# Designing a minibinder against a probable chorismate pyruvate-lyase

The target is a probable chorismate pyruvate-lyase from Colwelliaceae.

Target sequence: MFELKQQFPIGLDVNWVSADNAPTLQRLNDWLLDPSSLTARLKQHCSDFKVQVLGQKIEGCQAHEANDKILLGEQVLVREVVLFCDDIPHVFARSLLPLRSLTGKQQALAHLGEQSLGQVLFNDPALRREVVEVAEIEPSLRVCELAAMLNLKVNHNLWGRRSLFFIEDKPLMVAEVFLPGARAYIQQEL

Starting binder sequence: NEDDIESEEEAEEIIEELEELKEESEGDESAVEFYELLIEALEEGDYDNLDTAIEIIADMREAQ

The predicted pose of the binder on its target:
Amino acid sequence: MFELKQQFPIGLDVNWVSADNAPTLQRLNDWLLDPSSLTARLKQHCSDFKVQVLGQKIEGCQAHEANDKILLGEQVLVREVVLFCDDIPHVFARSLLPLRSLTGKQQALAHLGEQSLGQVLFNDPALRREVVEVAEIEPSLRVCELAAMLNLKVNHNLWGRRSLFFIEDKPLMVAEVFLPGARAYIQQEL
Amino acid sequence: NEDDIESEEEAEEIIEELEELKEESEGDESAVEFYELLIEALEEGDYDNLDTAIEIIADMREAQ
Repeated sequence: MFELKQQFPIGLDVNWVSADNAPTLQRLNDWLLDPSSLTARLKQHCSDFKVQVLGQKIEGCQAHEANDKILLGEQVLVREVVLFCDDIPHVFARSLLPLRSLTGKQQALAHLGEQSLGQVLFNDPALRREVVEVAEIEPSLRVCELAAMLNLKVNHNLWGRRSLFFIEDKPLMVAEVFLPGARAYIQQEL
Repeated sequence: NEDDIESEEEAEEIIEELEELKEESEGDESAVEFYELLIEALEEGDYDNLDTAIEIIADMREAQ
């Protein structure tokens, strides 16, 4: 676990596309396009859910991650975690939280510790999910190296999604990559 | 110019307050880490974050 923190930031420089271009595999799409809390869904399938924080950093939003809501150069808190179910890594998550979104009632997002960001977000009744995009993750990306360090065998391209959330007009961006042990891939393994 | 001098002085005061919050939060590693990240950003001369940092400090003191 401590060696994982030395890998931060993993980053996620991928070509995000509209959810209309999601893969045709029914089980994978069911997980990718699920509008509900991924944390809550993972907890339904395991006895021991754990968040491993890889790291956090404040930096200017980079061009490949910026959009019309989270602007190029805007100061964001970058947070990367791995979500574990029964000691099996299931999801790598990279979140961009603009500093202007960490004020008021949302200040707790600034110091989550090992709490799940998704759990905190979906408990807020003002939460709105605007955009969902998907991406196929090429094996050369660092998230695949992370999977190998977690003793996962990467036999196929991984998939991720990126969601733009709002709590009262404050944007947040959350990207999630399903790691090889995730239930989204069970049909592909067979 | 005078606005740049005032922003630098204001950032120094904010950094001092963040250092105090950090000391008061000994034992809460997530809070200490966040204050360290804010201090680092301000030390790099990015004063666009001053108003936001003031709001974050006020929110953190209310949460205590």

All structures and outcomes here are computed predictions, judged at the binding interface, and none is a measurement.

## Helix 1, and helix 2 against the target's Q56–I58 strand

Trial 1 makes E6->A in the binder. Between the baseline (the best design so far) and this variant, neither is predicted to be the better binder. E6, in helix 1, has no consistent contact with the target, which fits the lack of change, although the variant's placement on the target is uncertain. The starting design remains the baseline.

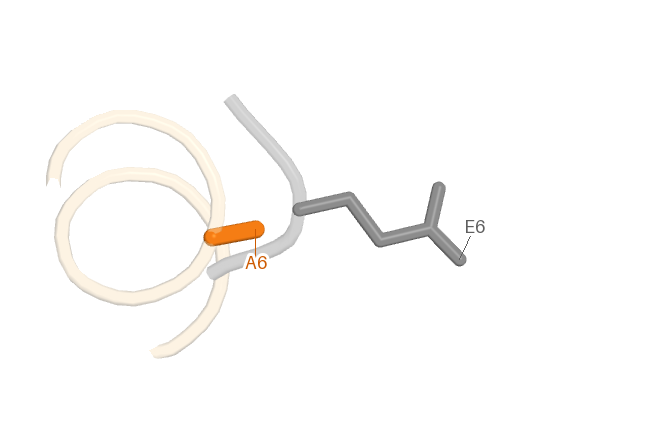
E6->A, with no target residue near enough to draw; close-ups show the old side chain in gray, the new one in orange and target residues in blue. Here and below, any dashes link polar atoms that lie close in one sampled model; only those that persist from model to model count as bonds in the text.

Trial 2 is L38->I, and predicted affinity falls relative to the baseline. L38, in helix 2, rests against the target's I58, while the variant has no reliable bound position. Isoleucine is about as hydrophobic as leucine but branches closer to the backbone, so shape may matter here. L38 stays.

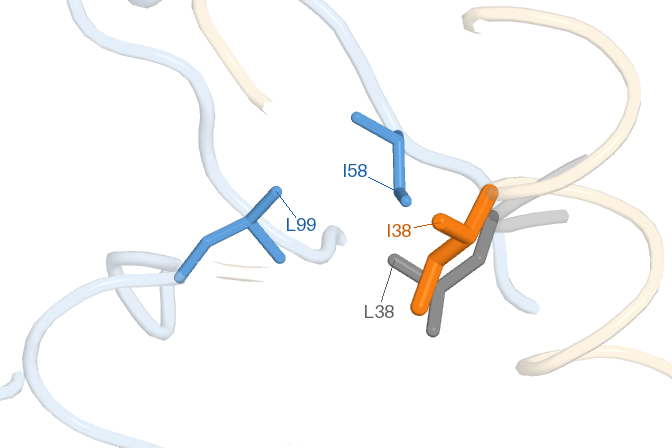
L38->I beside target residues I58 and L99.

In trial 3, E33->S is predicted to impair binding. E33, also in helix 2, only grazes the target's Q56, and the serine variant cannot be placed with confidence. So marginal a contact does not explain the loss, and the mutation is dropped.

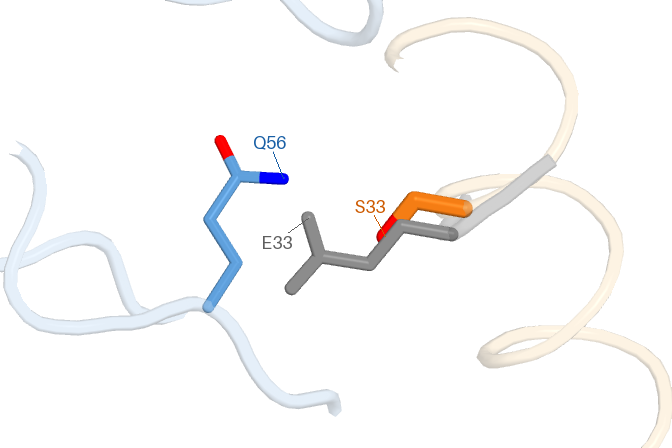
E33->S beside target residue Q56.

Trial 4 introduces L37->I, which lowers the computed affinity. The binder's L37 lies across target strand residues Q56, K57 and I58; with isoleucine, the docking becomes uncertain. A side chain branched at its first carbon is less at home in a helix and may cover this stretch less well. Leucine is retained.

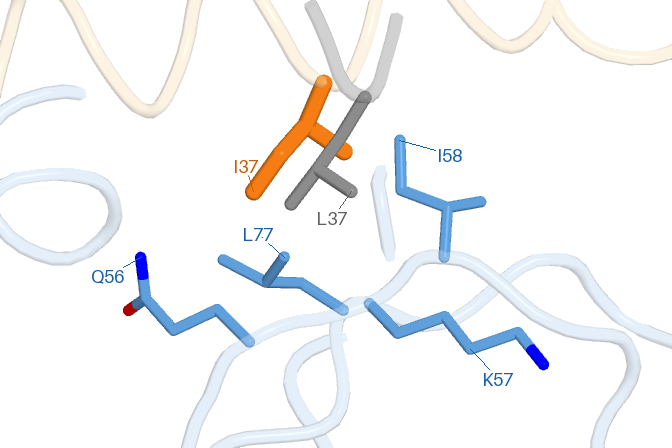
L37->I with target residues Q56, K57, I58 and L77.

## Helix 3 and the target's Q75 and L99–Q107 region

In trial 5, N49->Q weakens modelled binding. N49, in helix 3, sits against the target's Q75, and the variant finds no dependable binding arrangement. Glutamine keeps the amide but adds a methylene, which suggests that extra length is unwelcome here. The baseline is unchanged.

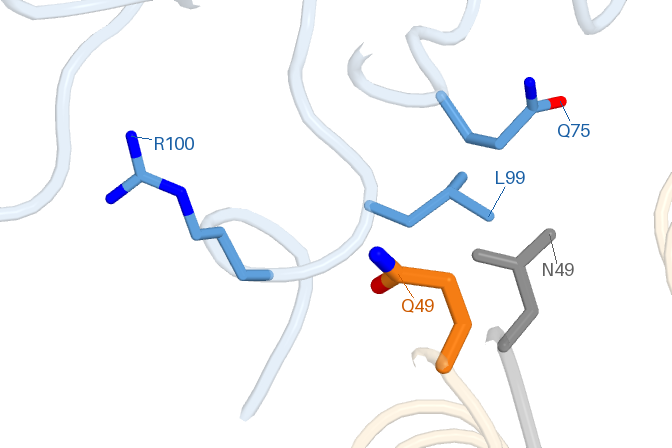
N49->Q with target residues Q75, L99 and R100.

Trial 6 makes I56->F, and the predictions favor neither the variant nor the baseline. The binder's I56, in helix 3, just brushes the target's L99, L102 and T103, whereas phenylalanine presses against L102, T103 and Q107. The larger ring evidently fits, but fuller contact need not bring a gain. I56 is kept.

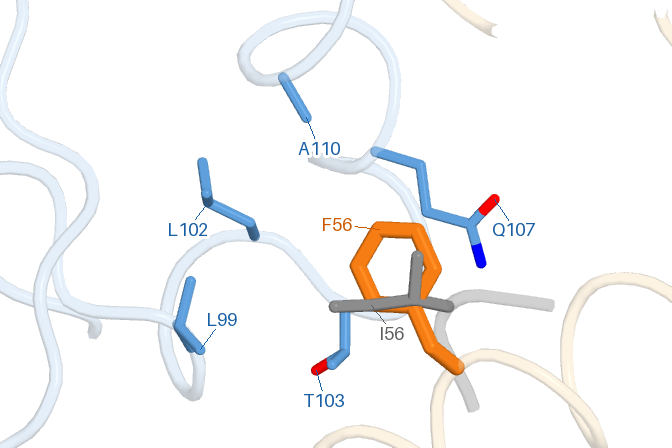
I56->F among target residues L99, L102, T103, Q107 and A110.

For trial 7, D59->I, expected affinity falls. D59, late in helix 3, forms a hydrogen bond with the backbone of the target's loop residue G104. An isoleucine side chain cannot make that bond, a plausible reason for the loss, and the variant's position on the target is unresolved. D59 stays.

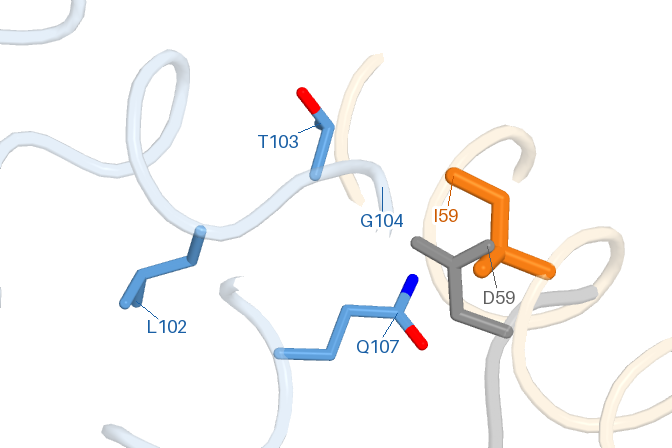
D59->I near target residues L102, T103, G104 and Q107.

## Helix 2 side chains facing the target's Q56 and I58

Trial 8 combines E33->D and L38->Y, which together are predicted to impair binding. In the baseline, E33 skims the target's Q56 and L38 meets its I58; the variant yields no trustworthy complex. Aspartate keeps the charge on a shorter arm, while tyrosine brings a bulky ring with a hydroxyl. Either could be responsible, and both are discarded.

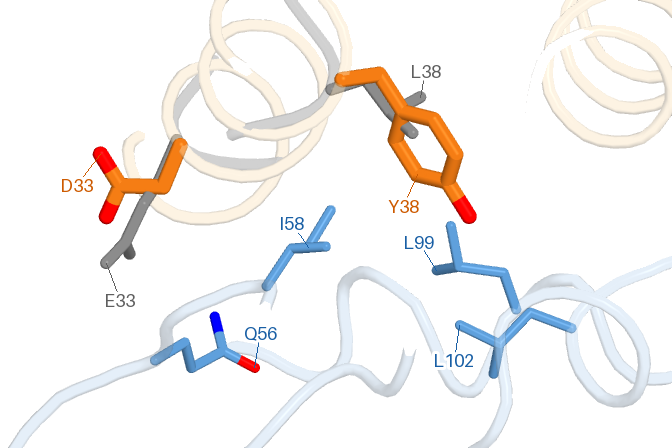
L38->Y and E33->D, laid onto the earlier design's pose, with target residues Q56, I58, L99 and L102.

Trial 9 introduces E33->Q with L38->F, lowering the predicted affinity. Again no clear binding mode takes the place of the contacts with the target's Q56 and I58. Glutamine removes the charge, and phenylalanine offers a ring without the hydroxyl. An aromatic ring may suit position 38 less well than leucine, but the accompanying mutations at 33 leave that open. Neither mutation is kept.

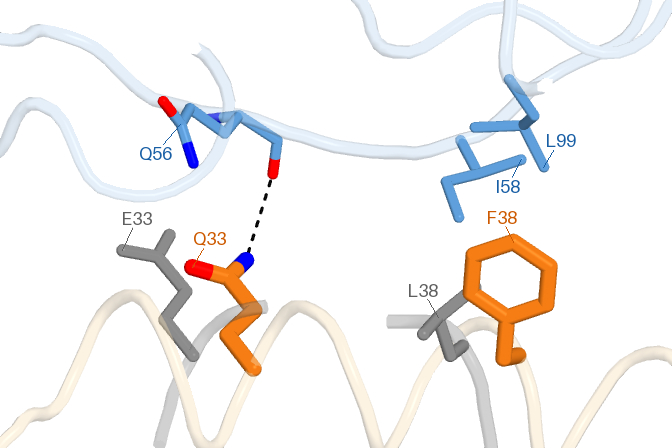
L38->F and E33->Q with target residues Q56, I58 and L99.

## Across helices 2 and 3

In trial 10, I54->A strengthens predicted binding. Neither residue at this helix 3 position makes steady contact with the target, so direct contacts do not account for the gain. Alanine favors helices and might change how helix 3 settles, though that is conjecture. The variant becomes the new baseline.

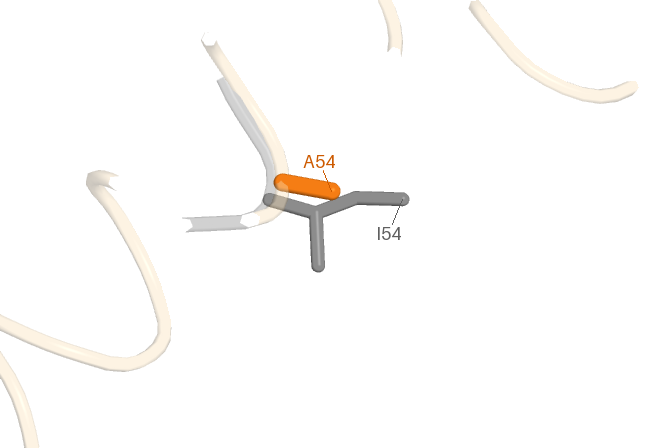
I54->A, with no target residue close enough to draw.

Trial 11 makes F34->Y, and of the two designs the baseline is the better predicted binder. F34, in helix 2, nestles against the target's L77, L102 and A110, while the tyrosine variant has no secure placement. The added hydroxyl probably fits poorly among these nonpolar side chains, which offer it no hydrogen-bonding partner. F34 is retained.

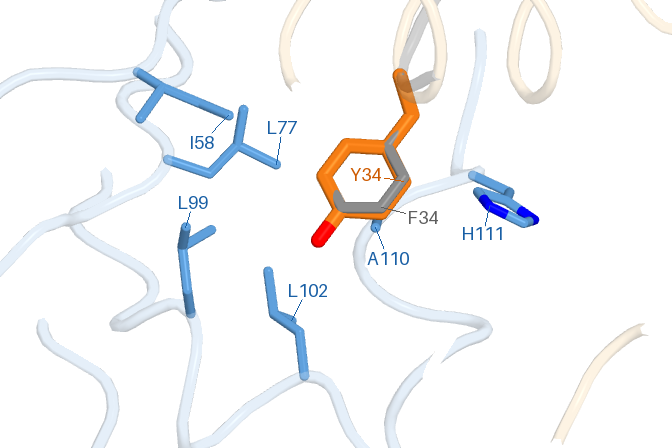
F34->Y among target residues I58, L77, L99, L102, A110 and H111.

With D59->E in trial 12, computed affinity falls. In this baseline, D59 both hydrogen bonds to the target's G104 backbone and leans on Q107; with glutamate, the complex is poorly defined. The charge is the same, so charge alone seems insufficient. Taken with D59->I, this suggests a need for a polar group at aspartate's reach, and D59 stays.

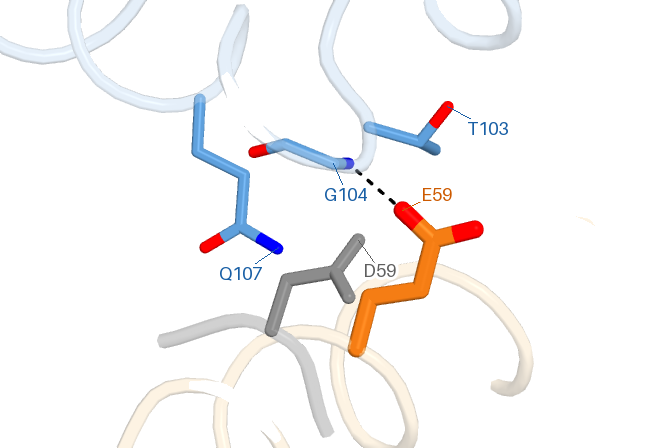
D59->E with target residues T103, G104 and Q107.

In trial 13, L37->E is predicted to impair binding severely. Leucine covers the target's Q56, K57 and I58, and the glutamate variant cannot be docked convincingly. A nearby lysine does not guarantee a useful salt bridge, and putting a charge against I58 is probably costly. Together with the smaller loss for L37->I, this points to both hydrophobicity and shape mattering. L37 remains.

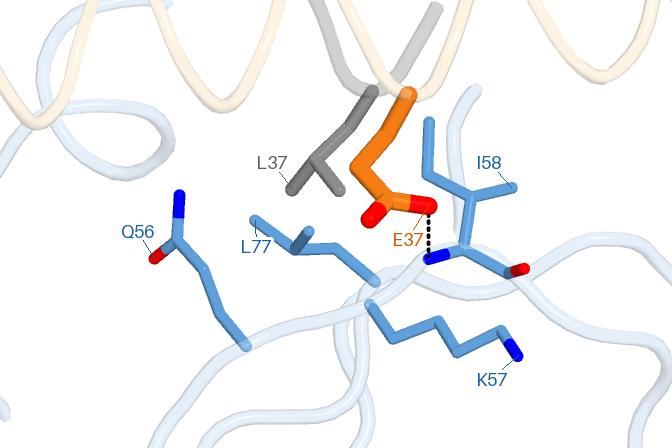
L37->E with target residues Q56, K57, I58 and L77.

## Around the target's Q75, L99 and I58

Trial 14 introduces N49->Y, which lowers modelled affinity. The baseline's N49 touches the target's Q75 and L99, but tyrosine meets only Q75, and elsewhere the binder's F34 loses contact with the target's L77. As with glutamine, a larger side chain seems to fit badly, perhaps nudging the binder out of place. The mutation is dropped.

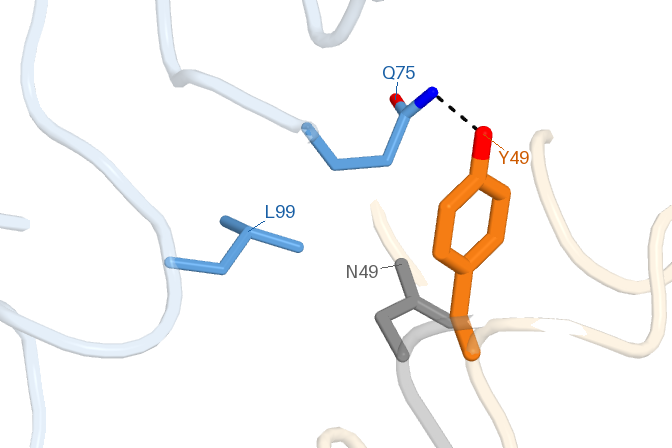
N49->Y beside target residues Q75 and L99.

Trial 15 pairs E44->R with N49->V, and the pair strengthens predicted binding. E44, in helix 2, has no lasting target contact, whereas arginine, a long hydrogen-bond donor, bonds to the backbone of the target's I58. Valine keeps asparagine's contacts with Q75 and L99, using a compact, nonpolar side chain that may suit the leucine.

Elsewhere, the binder's F34 gains contact with the target's H111 and loses L77, and the binder's D46 stops packing against Q75. Since the L77 contact also disappears in trial 14, its loss alone does not decide an outcome. Neither mutation can be credited separately, and both enter the baseline.

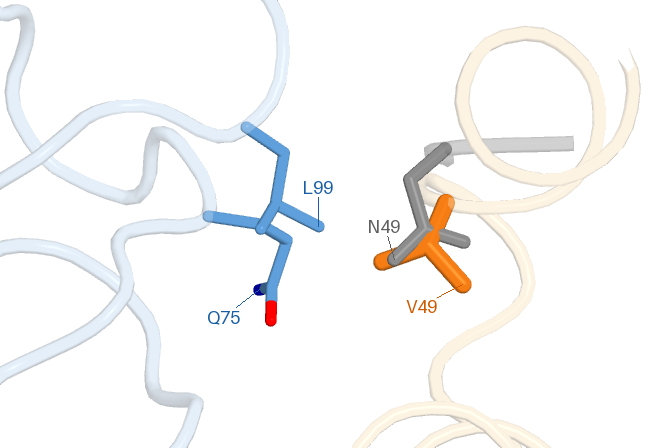
N49->V beside target residues Q75 and L99.

## The target's H111 and I58 surfaces

Trial 16 makes L38->S and M60->L, and the baseline is by far the better predicted binder. L38 lies against the target's I58, and M60, in helix 3, against Q107 and H111; the variant has no credible bound arrangement. Serine gives up most of leucine's nonpolar surface, while leucine at 60 is shorter and less adaptable than methionine. The loss could come from either or both, and neither is carried forward.

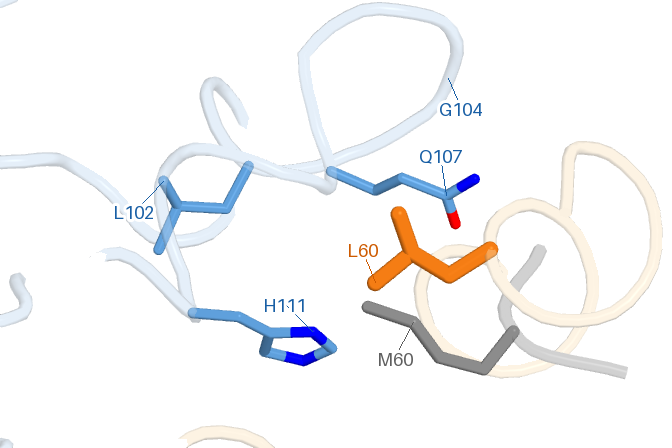
M60->L, laid onto the earlier design's pose, with target residues L102, G104, Q107 and H111.

For A31->H in trial 17, predicted affinity rises. Both alanine and histidine at this helix 2 position contact the target's H111. The partner is the same, but an imidazole ring offers more surface than a methyl group, which may make the contact more complete. H31 joins the baseline.

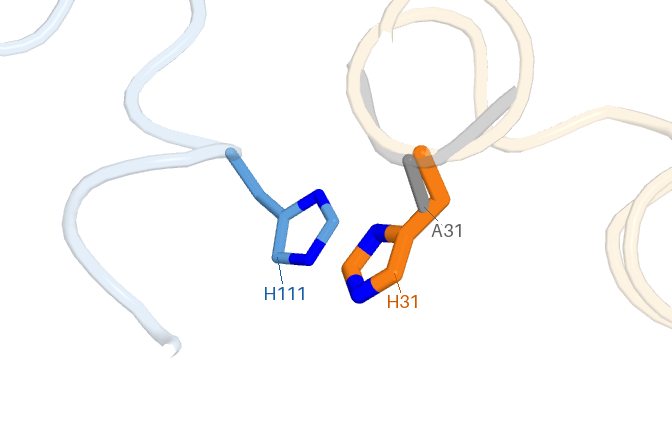
A31->H beside target residue H111.

In trial 18, D3->Y and A41->T together are predicted to improve binding. Position 3, in helix 1, has no steady target contact with either side chain. In helix 2, A41 scarcely reaches the target's I58, whereas the slightly larger threonine sits against it. Filling that space is a plausible explanation, but neither mutation is tried alone. Both are kept.

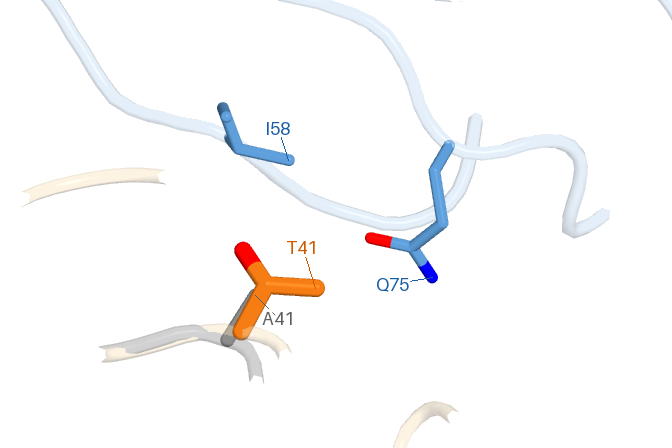
A41->T with target residues I58 and Q75.

## The interface as a whole

The best design carries D3->Y, A31->H, A41->T, E44->R, N49->V and I54->A. It is predicted to bind far better than the starting design, and its interface is modelled with confidence.

Final binder sequence: NEYDIESEEEAEEIIEELEELKEESEGDESHVEFYELLIETLERGDYDVLDTAAEIIADMREAQ

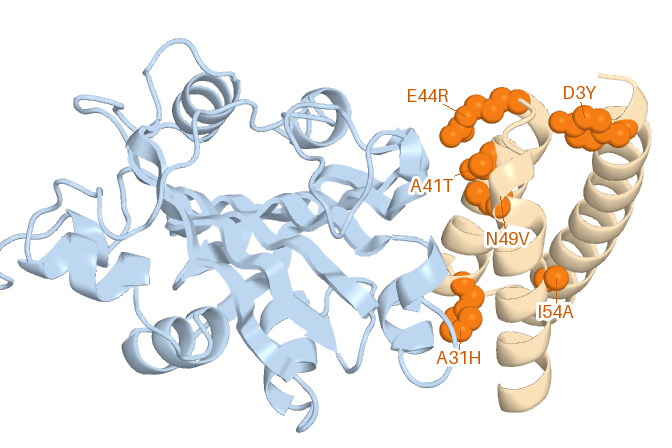
The final complex, with the target in pale blue, the binder in pale orange and the side chains that differ from the start as orange spheres.

The predictions favor a largely nonpolar face on binder helix 2. F34 meets the target's L102 and A110, L37 spans Q56–I58, and L38 and T41 also rest on I58. Phenylalanine is preferred at 34 and leucine at 37 and 38, where even close relatives fare worse. Histidine is favored over alanine at 31, facing the target's H111.

Along helix 3, the favored design sets a compact V49 against the target's Q75 and L99, T52 against L99, E55 against T103, and M60 against Q107 and H111. Its hydrogen bonds often go to the target's backbone: S30 to H111, R44 to I58, and D59 to G104. R44 also bonds to the target's Q75, which the binder's loop residue D46 touches again in this final model, and D59 makes a backbone hydrogen bond with Q107. Support for T41, R44 and V49 comes only from paired mutations, and the preference for alanine at 54 has no direct contact to explain it.

The predictions argue against a hydroxyl on the ring at 34, a negative charge at 37, isoleucine at 37 or 38, larger side chains such as glutamine or tyrosine at 49, and serine at 33. At 59, they favor keeping the short, polar aspartate over either a hydrophobic side chain or a longer acid.